# Designing a minibinder against a Pyxidicoccus response regulator

Target, a response regulator from Pyxidicoccus (possibly one domain of it): MDRILIVDDEVQVCRSLGRLFRREGFAVETAEGGPEALLVLDTFRPDVVLTDFRMPRMNGAQLLAEVRRRLPRTLRIILSGYSDLVSVMAPLQDGEISRFICKPWDNDTLAPAIRAMLTPSDARAARKASTPTGERS

Starting minibinder: SYFKNLRAVYYVENKGKKWKIKVYKNGMIVINSKGKEALIIFTAKKSEKEIREILELIIKALLQ

Predicted structure:
């Protein structure tokens, strides 16, 4: 069973995404911010962290940098509007962020797309993008 | 592996760094520099205008 941690400071977004991914057969935990998400990591080892970018106290890129340190094999995904791309471009290229998924999302395709990223071909591309020695393919 | 249905390729150079941007019909944008790849994915359809706006933001980020 694939494990996802959903992070968004808006409770209703956490609830909506939580229902979506549970319906798609994921084990789901949610957190309402970066610091709260880091506490969840102590007991829940996700295959993927899906986080919003703009959050108080700790933005999504800062969160995912710490996730990479603790869980280097975990896929680290920003789900945000494309106006945030300028802010996340360097972390995306450096491998701190594995993928950027652009809002709005489609409730029928989001979970299948993330599950596809966990397949060997997409997972290999993500791991290469996220590693310090990041060679492609 | 390489993506099929390549739509466009852009090249950006700034401060001695070179970037290659591939845009695919399936909505993927792959940015490559020195063998590192970054991947931007859409799960909802984007219009041609929205894709162009995203490309402009990417290019702006690479030129700073």

Every structure and binding outcome here comes from computation, not from experiment.

## G35A/T43D

In the starting design, our first incumbent, G35 makes no steady target contact. Loop residue T43 lies against the target's T109 and L110, its backbone hydrogen-bonded to T109. Does G35A/T43D lose affinity?

Prediction: Yes, a great deal.

The binder shifts. A35 remains out of contact, and D43 only grazes the target's P104. A carboxylate may suit this partly nonpolar site poorly, though the changes are not tested separately.

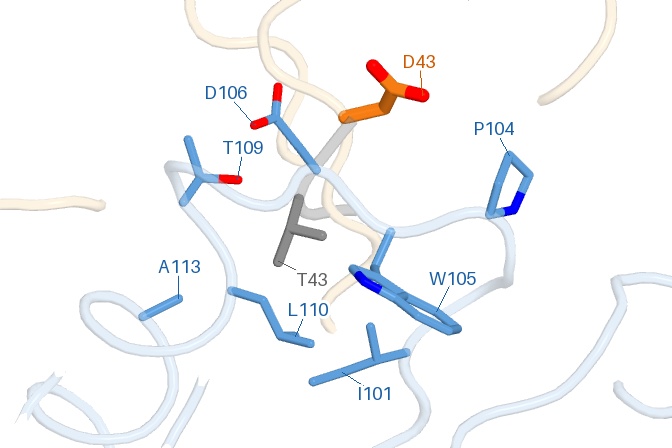
T43D near the target's P104, T109 and L110, with the old side chain gray, the new one orange and target residues blue. Dashes in these pictures mark polar contacts in a single prediction; the text follows the consensus of the predictions, so the two can differ.

## L39R

The binder's L39, on strand 4, rests on the target's R99 and shares backbone hydrogen bonding with F100. What does L39R do to binding?

Prediction: It strengthens binding.

R39 keeps these contacts despite the neighboring like charge, and the binder's K36 gains a salt bridge to the target's D94. Arginines can stack against each other, which may help. This mutant becomes the incumbent.

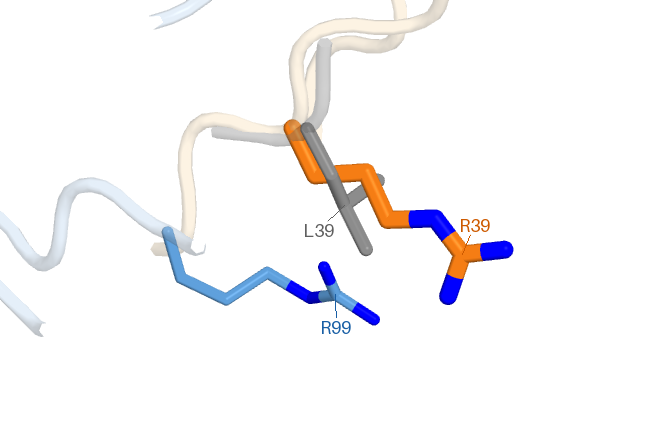
L39R beside the target's R99.

## L57F/L62M

On the binder's helix, L57 sits against the target's Y82 and V86, while L62 brushes M89. Relative to the incumbent, is L57F/L62M tighter or looser?

Prediction: Looser.

F57 additionally reaches the target's S83, and M62 skims M89 and Q93. The ring may be too bulky, but either change could be responsible.

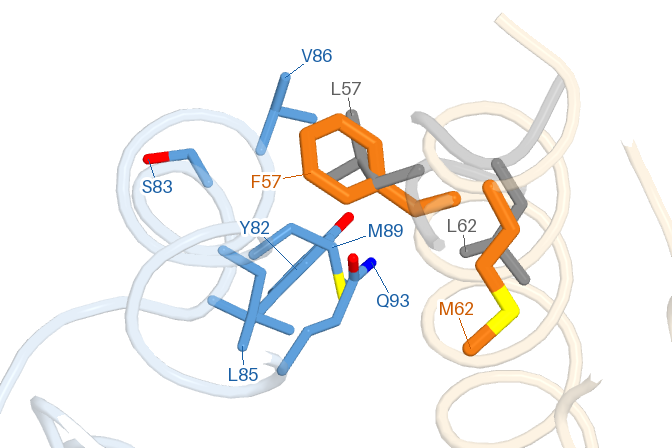
L57F/L62M with the target's Y82, S83, V86, M89 and Q93.

## R39E

The incumbent's R39 lies along the target's R99, positive beside positive. Is R39E a stronger binder?

Prediction: No, it's a much weaker one.

E39 forms a salt bridge with R99 and keeps the backbone pairing, while the binder's A44 loses the target's W105. These contacts hardly explain so large a drop. An attractive charge pair does not guarantee a better design.

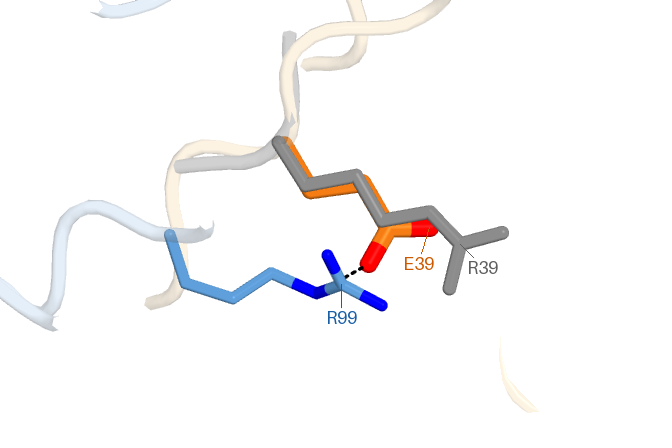
R39E beside the target's R99.

## E37Y/F42A

The binder's E37, on strand 4, has only glancing contact with the target's L92 and Q93. F42, in the following loop, rests on C102. Does E37Y/F42A leave binding unchanged?

Prediction: No, binding falls sharply.

Both new residues keep the same partners, but the binder's I41 loses the target's R99, and T43 loses L110 and its bond to T109. Removing the phenyl ring may unsettle the loop, though Y37 could contribute.

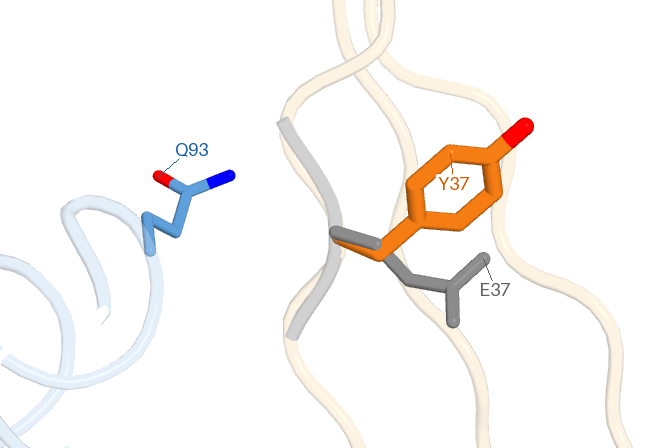
E37Y near the target's Q93.

## A44Y

The binder's small loop residue A44 touches the target's W105. Does A44Y lose affinity?

Prediction: Yes, affinity is lost.

Y44 spreads across the target's P104, W105 and D106. Wider contact need not mean better fit, and a large ring may crowd this turn.

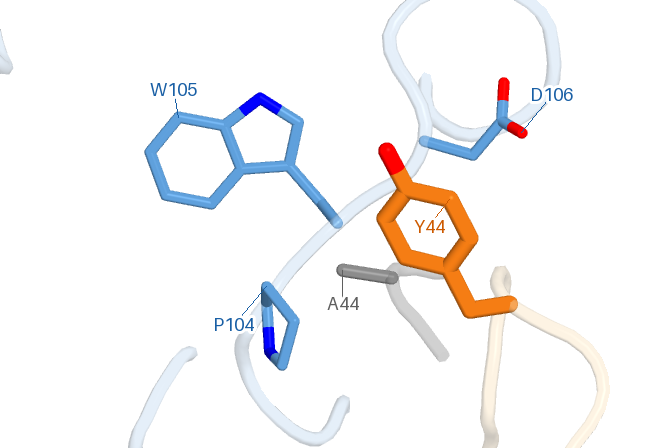
A44Y against the target's P104, W105 and D106.

## S33G

S33, in a binder loop, just reaches the target's Q93. What does S33G do to binding?

Prediction: Nothing notable; binding holds steady.

G33 has no lasting target contact, suggesting that serine contributed little. The incumbent stays.

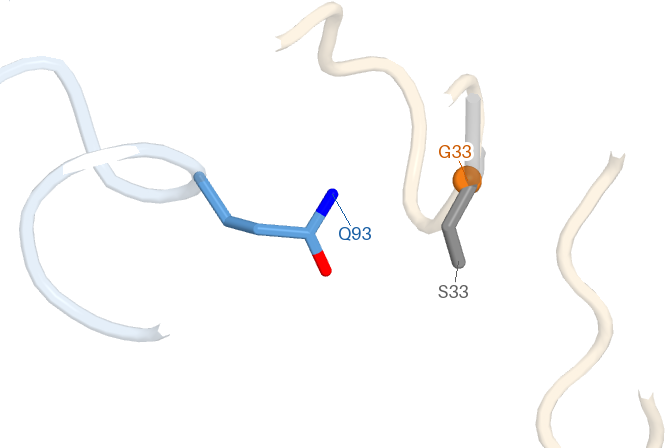
S33G near the target's Q93.

## E50D

The binder's helical E50 grazes the target's Y82. Is E50D tighter or looser than the incumbent?

Prediction: Neither; affinity roughly matches.

D50 keeps the charge and the faint contact, which probably explains the tolerance, even though the binder's T43 loses its bond to the target's T109. We keep E50.

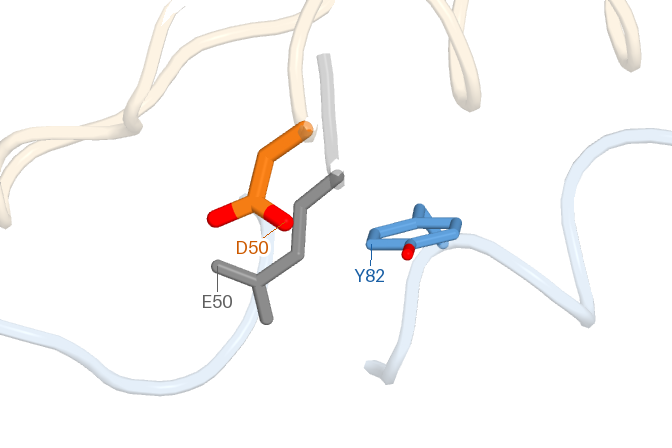
E50D near the target's Y82.

## I40W/T43N

The binder's I40, on strand 4, nestles against the target's L85 and F100. T43 hydrogen-bonds with T109 and the backbone of D106, and touches L110. Is I40W/T43N a stronger binder?

Prediction: No, it's far weaker.

The model cannot place this mutant reliably, so its contacts are unknown. Tryptophan may overfill the site, or asparagine may fail to replace threonine.

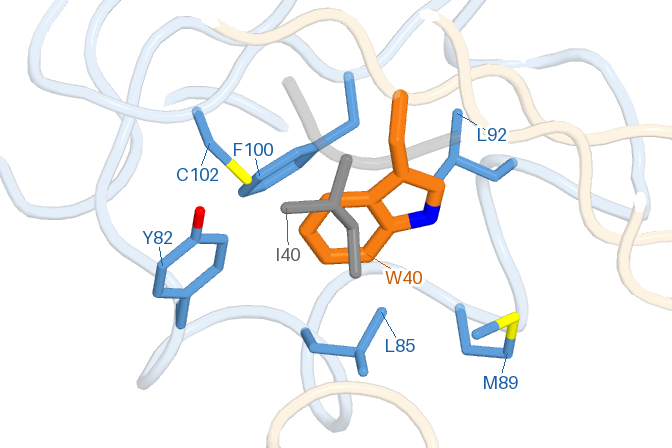
I40W among the target's L85, M89, L92 and F100.

## I54L

I54, on the binder's helix, leans on the target's Y82. Does I54L leave binding unchanged?

Prediction: No, binding goes down.

L54 keeps Y82 and, along with the binder's I58, picks up the target's L85. However, the binder's E53 and L57 both lose Y82. Moving the side chain's branch point may alter how the helix sits.

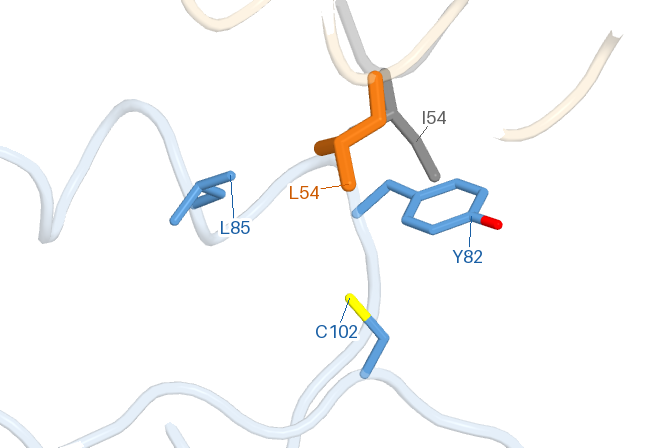
I54L with the target's Y82 and L85.

## L57E

The binder's L57 covers the target's Y82 and V86. Does L57E lose affinity?

Prediction: Yes, and heavily.

E57 makes no stable target contact, and the binder's E53 and K46 lose hydrogen bonds to the target's Y82 and K103. A carboxylate is probably costly to bury against this largely nonpolar patch.

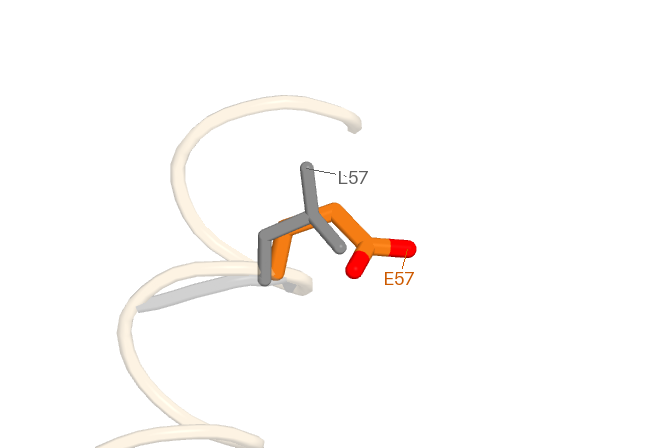
L57E, with the old binder laid onto the new pose and no target residue close enough to be drawn.

## I40M

The binder's I40 fits against the target's L85 and F100. What does I40M do to binding?

Prediction: It weakens binding greatly.

M40 keeps both partners, but the binder's K46 loses its bond to the target's K103, and L57 leaves V86. Hydrophobicity alone seems insufficient: isoleucine's compact, β-branched shape may support the strand better than flexible methionine.

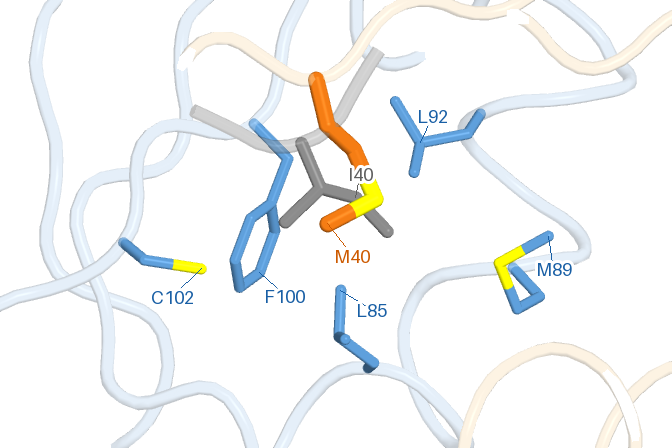
I40M with the target's L85 and F100.

## A38M/I54T

The binder's A38, on strand 4, touches the target's L92 and Q93, while I54 rests on Y82. Is A38M/I54T tighter or looser than the incumbent?

Prediction: Much looser.

M38 also reaches the target's M89, which the binder's I31 and I58 lose. T54 only brushes Y82 and L85. Crowding at 38, reduced nonpolar surface at 54, or both could be responsible.

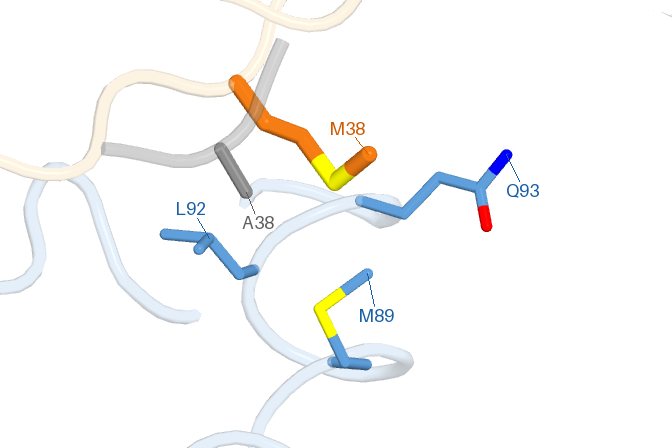
A38M against the target's M89, L92 and Q93.

## K36E/A61H

The binder's K36, on strand 4, touches the target's Q93 and forms a salt bridge with D94. On the helix, A61 meets the target's V86 and M89. Is K36E/A61H a stronger binder?

Prediction: Yes, much stronger.

The salt bridge goes, but the backbones of the binder's E36 and V30 now hydrogen-bond to the target's Q93. H61 keeps V86 and M89, the binder's V30 takes over M89 from I31, and Y2 reaches the target's A113. The binder seems to settle more favorably around Q93, though neither change can be credited alone. Both join R39 in the new incumbent.

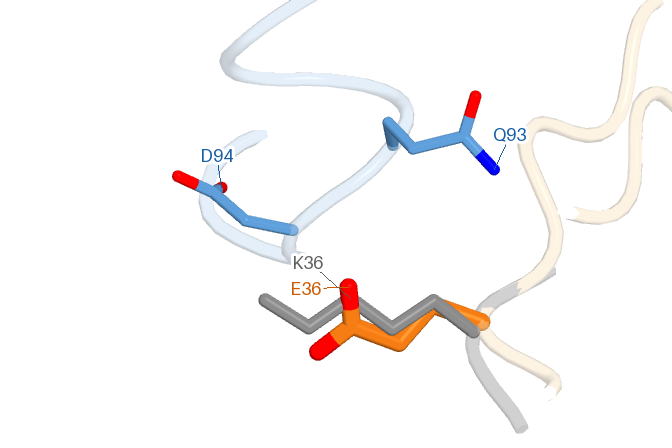
K36E near the target's Q93 and D94.

## F42Y

The binder's F42 lies on the target's C102. Does F42Y leave binding unchanged?

Prediction: No, binding drops steeply.

The binder adopts a different pose, with Y42 touching the target's I101 and pairing its backbone with F100 and C102, as I41 did before. The added hydroxyl may not fit the original site, pushing the strand out of register.

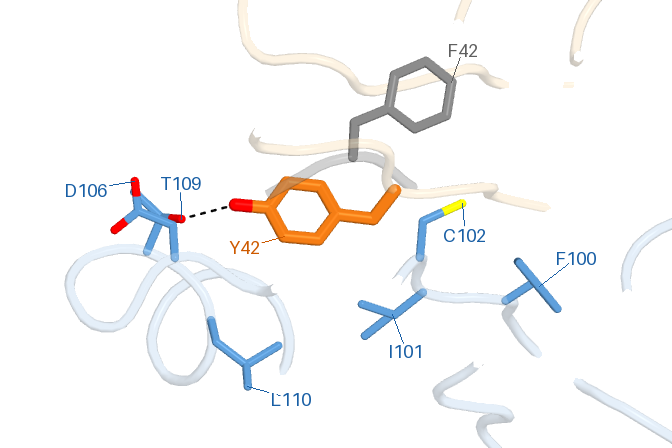
F42Y with the target's F100, I101 and C102.

## E53Q/L57K

On the binder's helix, E53 hydrogen-bonds to the target's Y82, and L57 contacts Y82 and V86. Does E53Q/L57K lose affinity?

Prediction: No, affinity is essentially preserved.

Q53 only skims Y82, while K57 lies along the target's Y82, S83 and V86. Unlike glutamate, lysine may have enough hydrocarbon chain to stand in for leucine while keeping its charge in water. Neither change is carried forward.

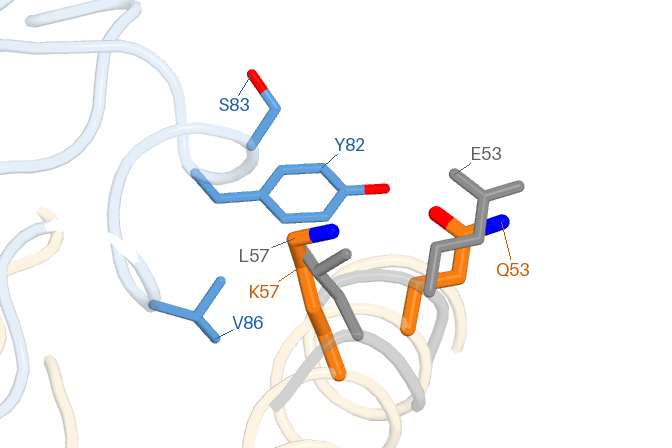
E53Q/L57K with the target's Y82, S83 and V86.

## F42T

Consider again the binder's F42, against the target's C102. What does F42T do to binding?

Prediction: It weakens binding severely.

T42 still touches C102, but the binder's V30 and N32 lose the target's Q93, and V30 also leaves M89. Together with the alanine and tyrosine mutants, this suggests a site needing nonpolar bulk without a polar tip.

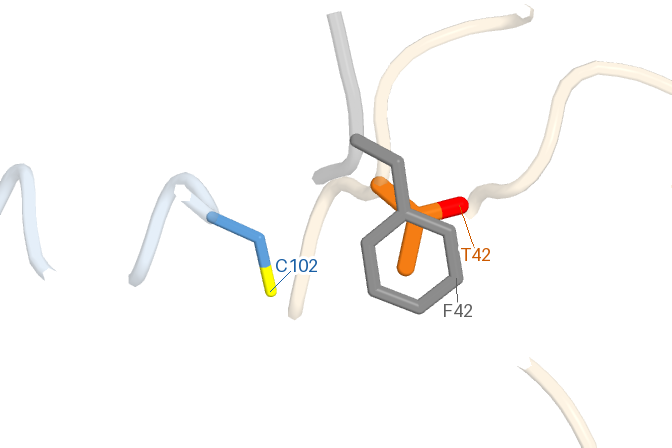
F42T beside the target's C102.

## L57I

The incumbent still has L57 on the target's Y82 and V86. Is L57I tighter or looser?

Prediction: Neither; affinity is about the same.

I57 keeps both partners and adds the target's L85, which the binder's I58 gives up. A similarly sized aliphatic side chain apparently serves equally well. We keep L57.

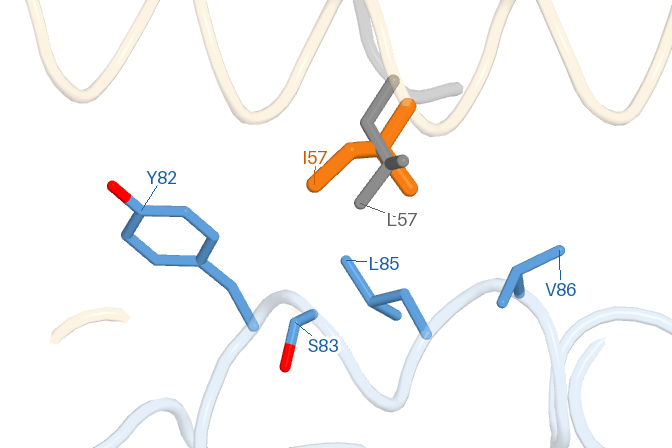
L57I with the target's Y82, L85 and V86.

## H61I

The binder's H61 rests on the target's V86 and M89. Is H61I a stronger binder?

Prediction: No, it's considerably weaker.

I61 touches the same residues, yet the binder's V30, N32 and E36 lose their interactions with the target's Q93. Histidine's flat ring may permit a seating that branched isoleucine disturbs.

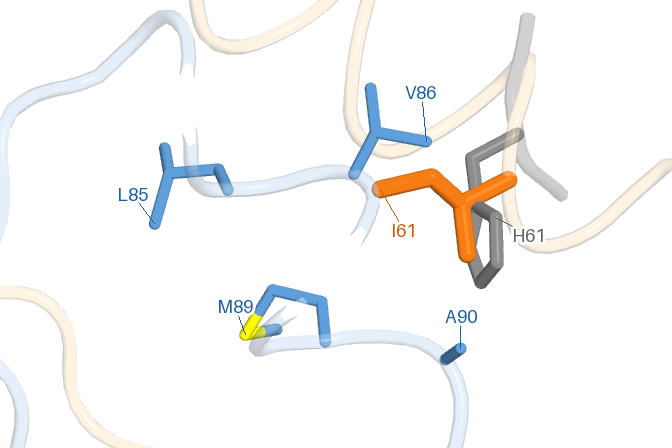
H61I with the target's V86 and M89.

## The resulting design

The best design is K36E/L39R/A61H, with a confidently modelled interface and much stronger predicted binding than the start.

Final minibinder: SYFKNLRAVYYVENKGKKWKIKVYKNGMIVINSKGEEARIIFTAKKSEKEIREILELIIKHLLQ

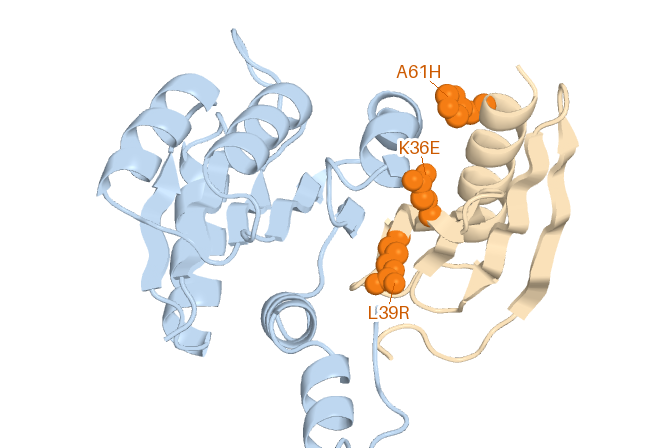
The final complex, with the target pale blue, the binder pale orange and side chains that differ from the start as orange spheres.

## What does this target want?

The predictions favor a binder strand whose backbone, at R39 and I41, pairs with the target's F100 and C102. Arginine at binder position 39 does better than leucine or glutamate. The strand and following loop favor isoleucine at 40 against the target's L85, phenylalanine at 42 against C102, and a small residue at 44 beside W105. Threonine at 43 is worth keeping, though it is only ever changed alongside another residue.

On the binder's helix, the predictions favor isoleucine at 54 and an aliphatic chain at 57, facing the target's Y82 and V86. Leucine and isoleucine both serve at 57, as does lysine when paired with Q53. H61 together with E36 is favored, accompanied by backbone hydrogen bonds to the target's Q93. Peripheral binder positions 33 and 50 tolerate the modest changes tried.

The predictions argue against glutamate at binder positions 39 or 57, methionine at 40, tyrosine or threonine at 42, tyrosine at 44, leucine at 54 and isoleucine at 61. They also discourage treating an extra contact or salt bridge as a gain in itself, since the fit of the whole interface appears to matter more.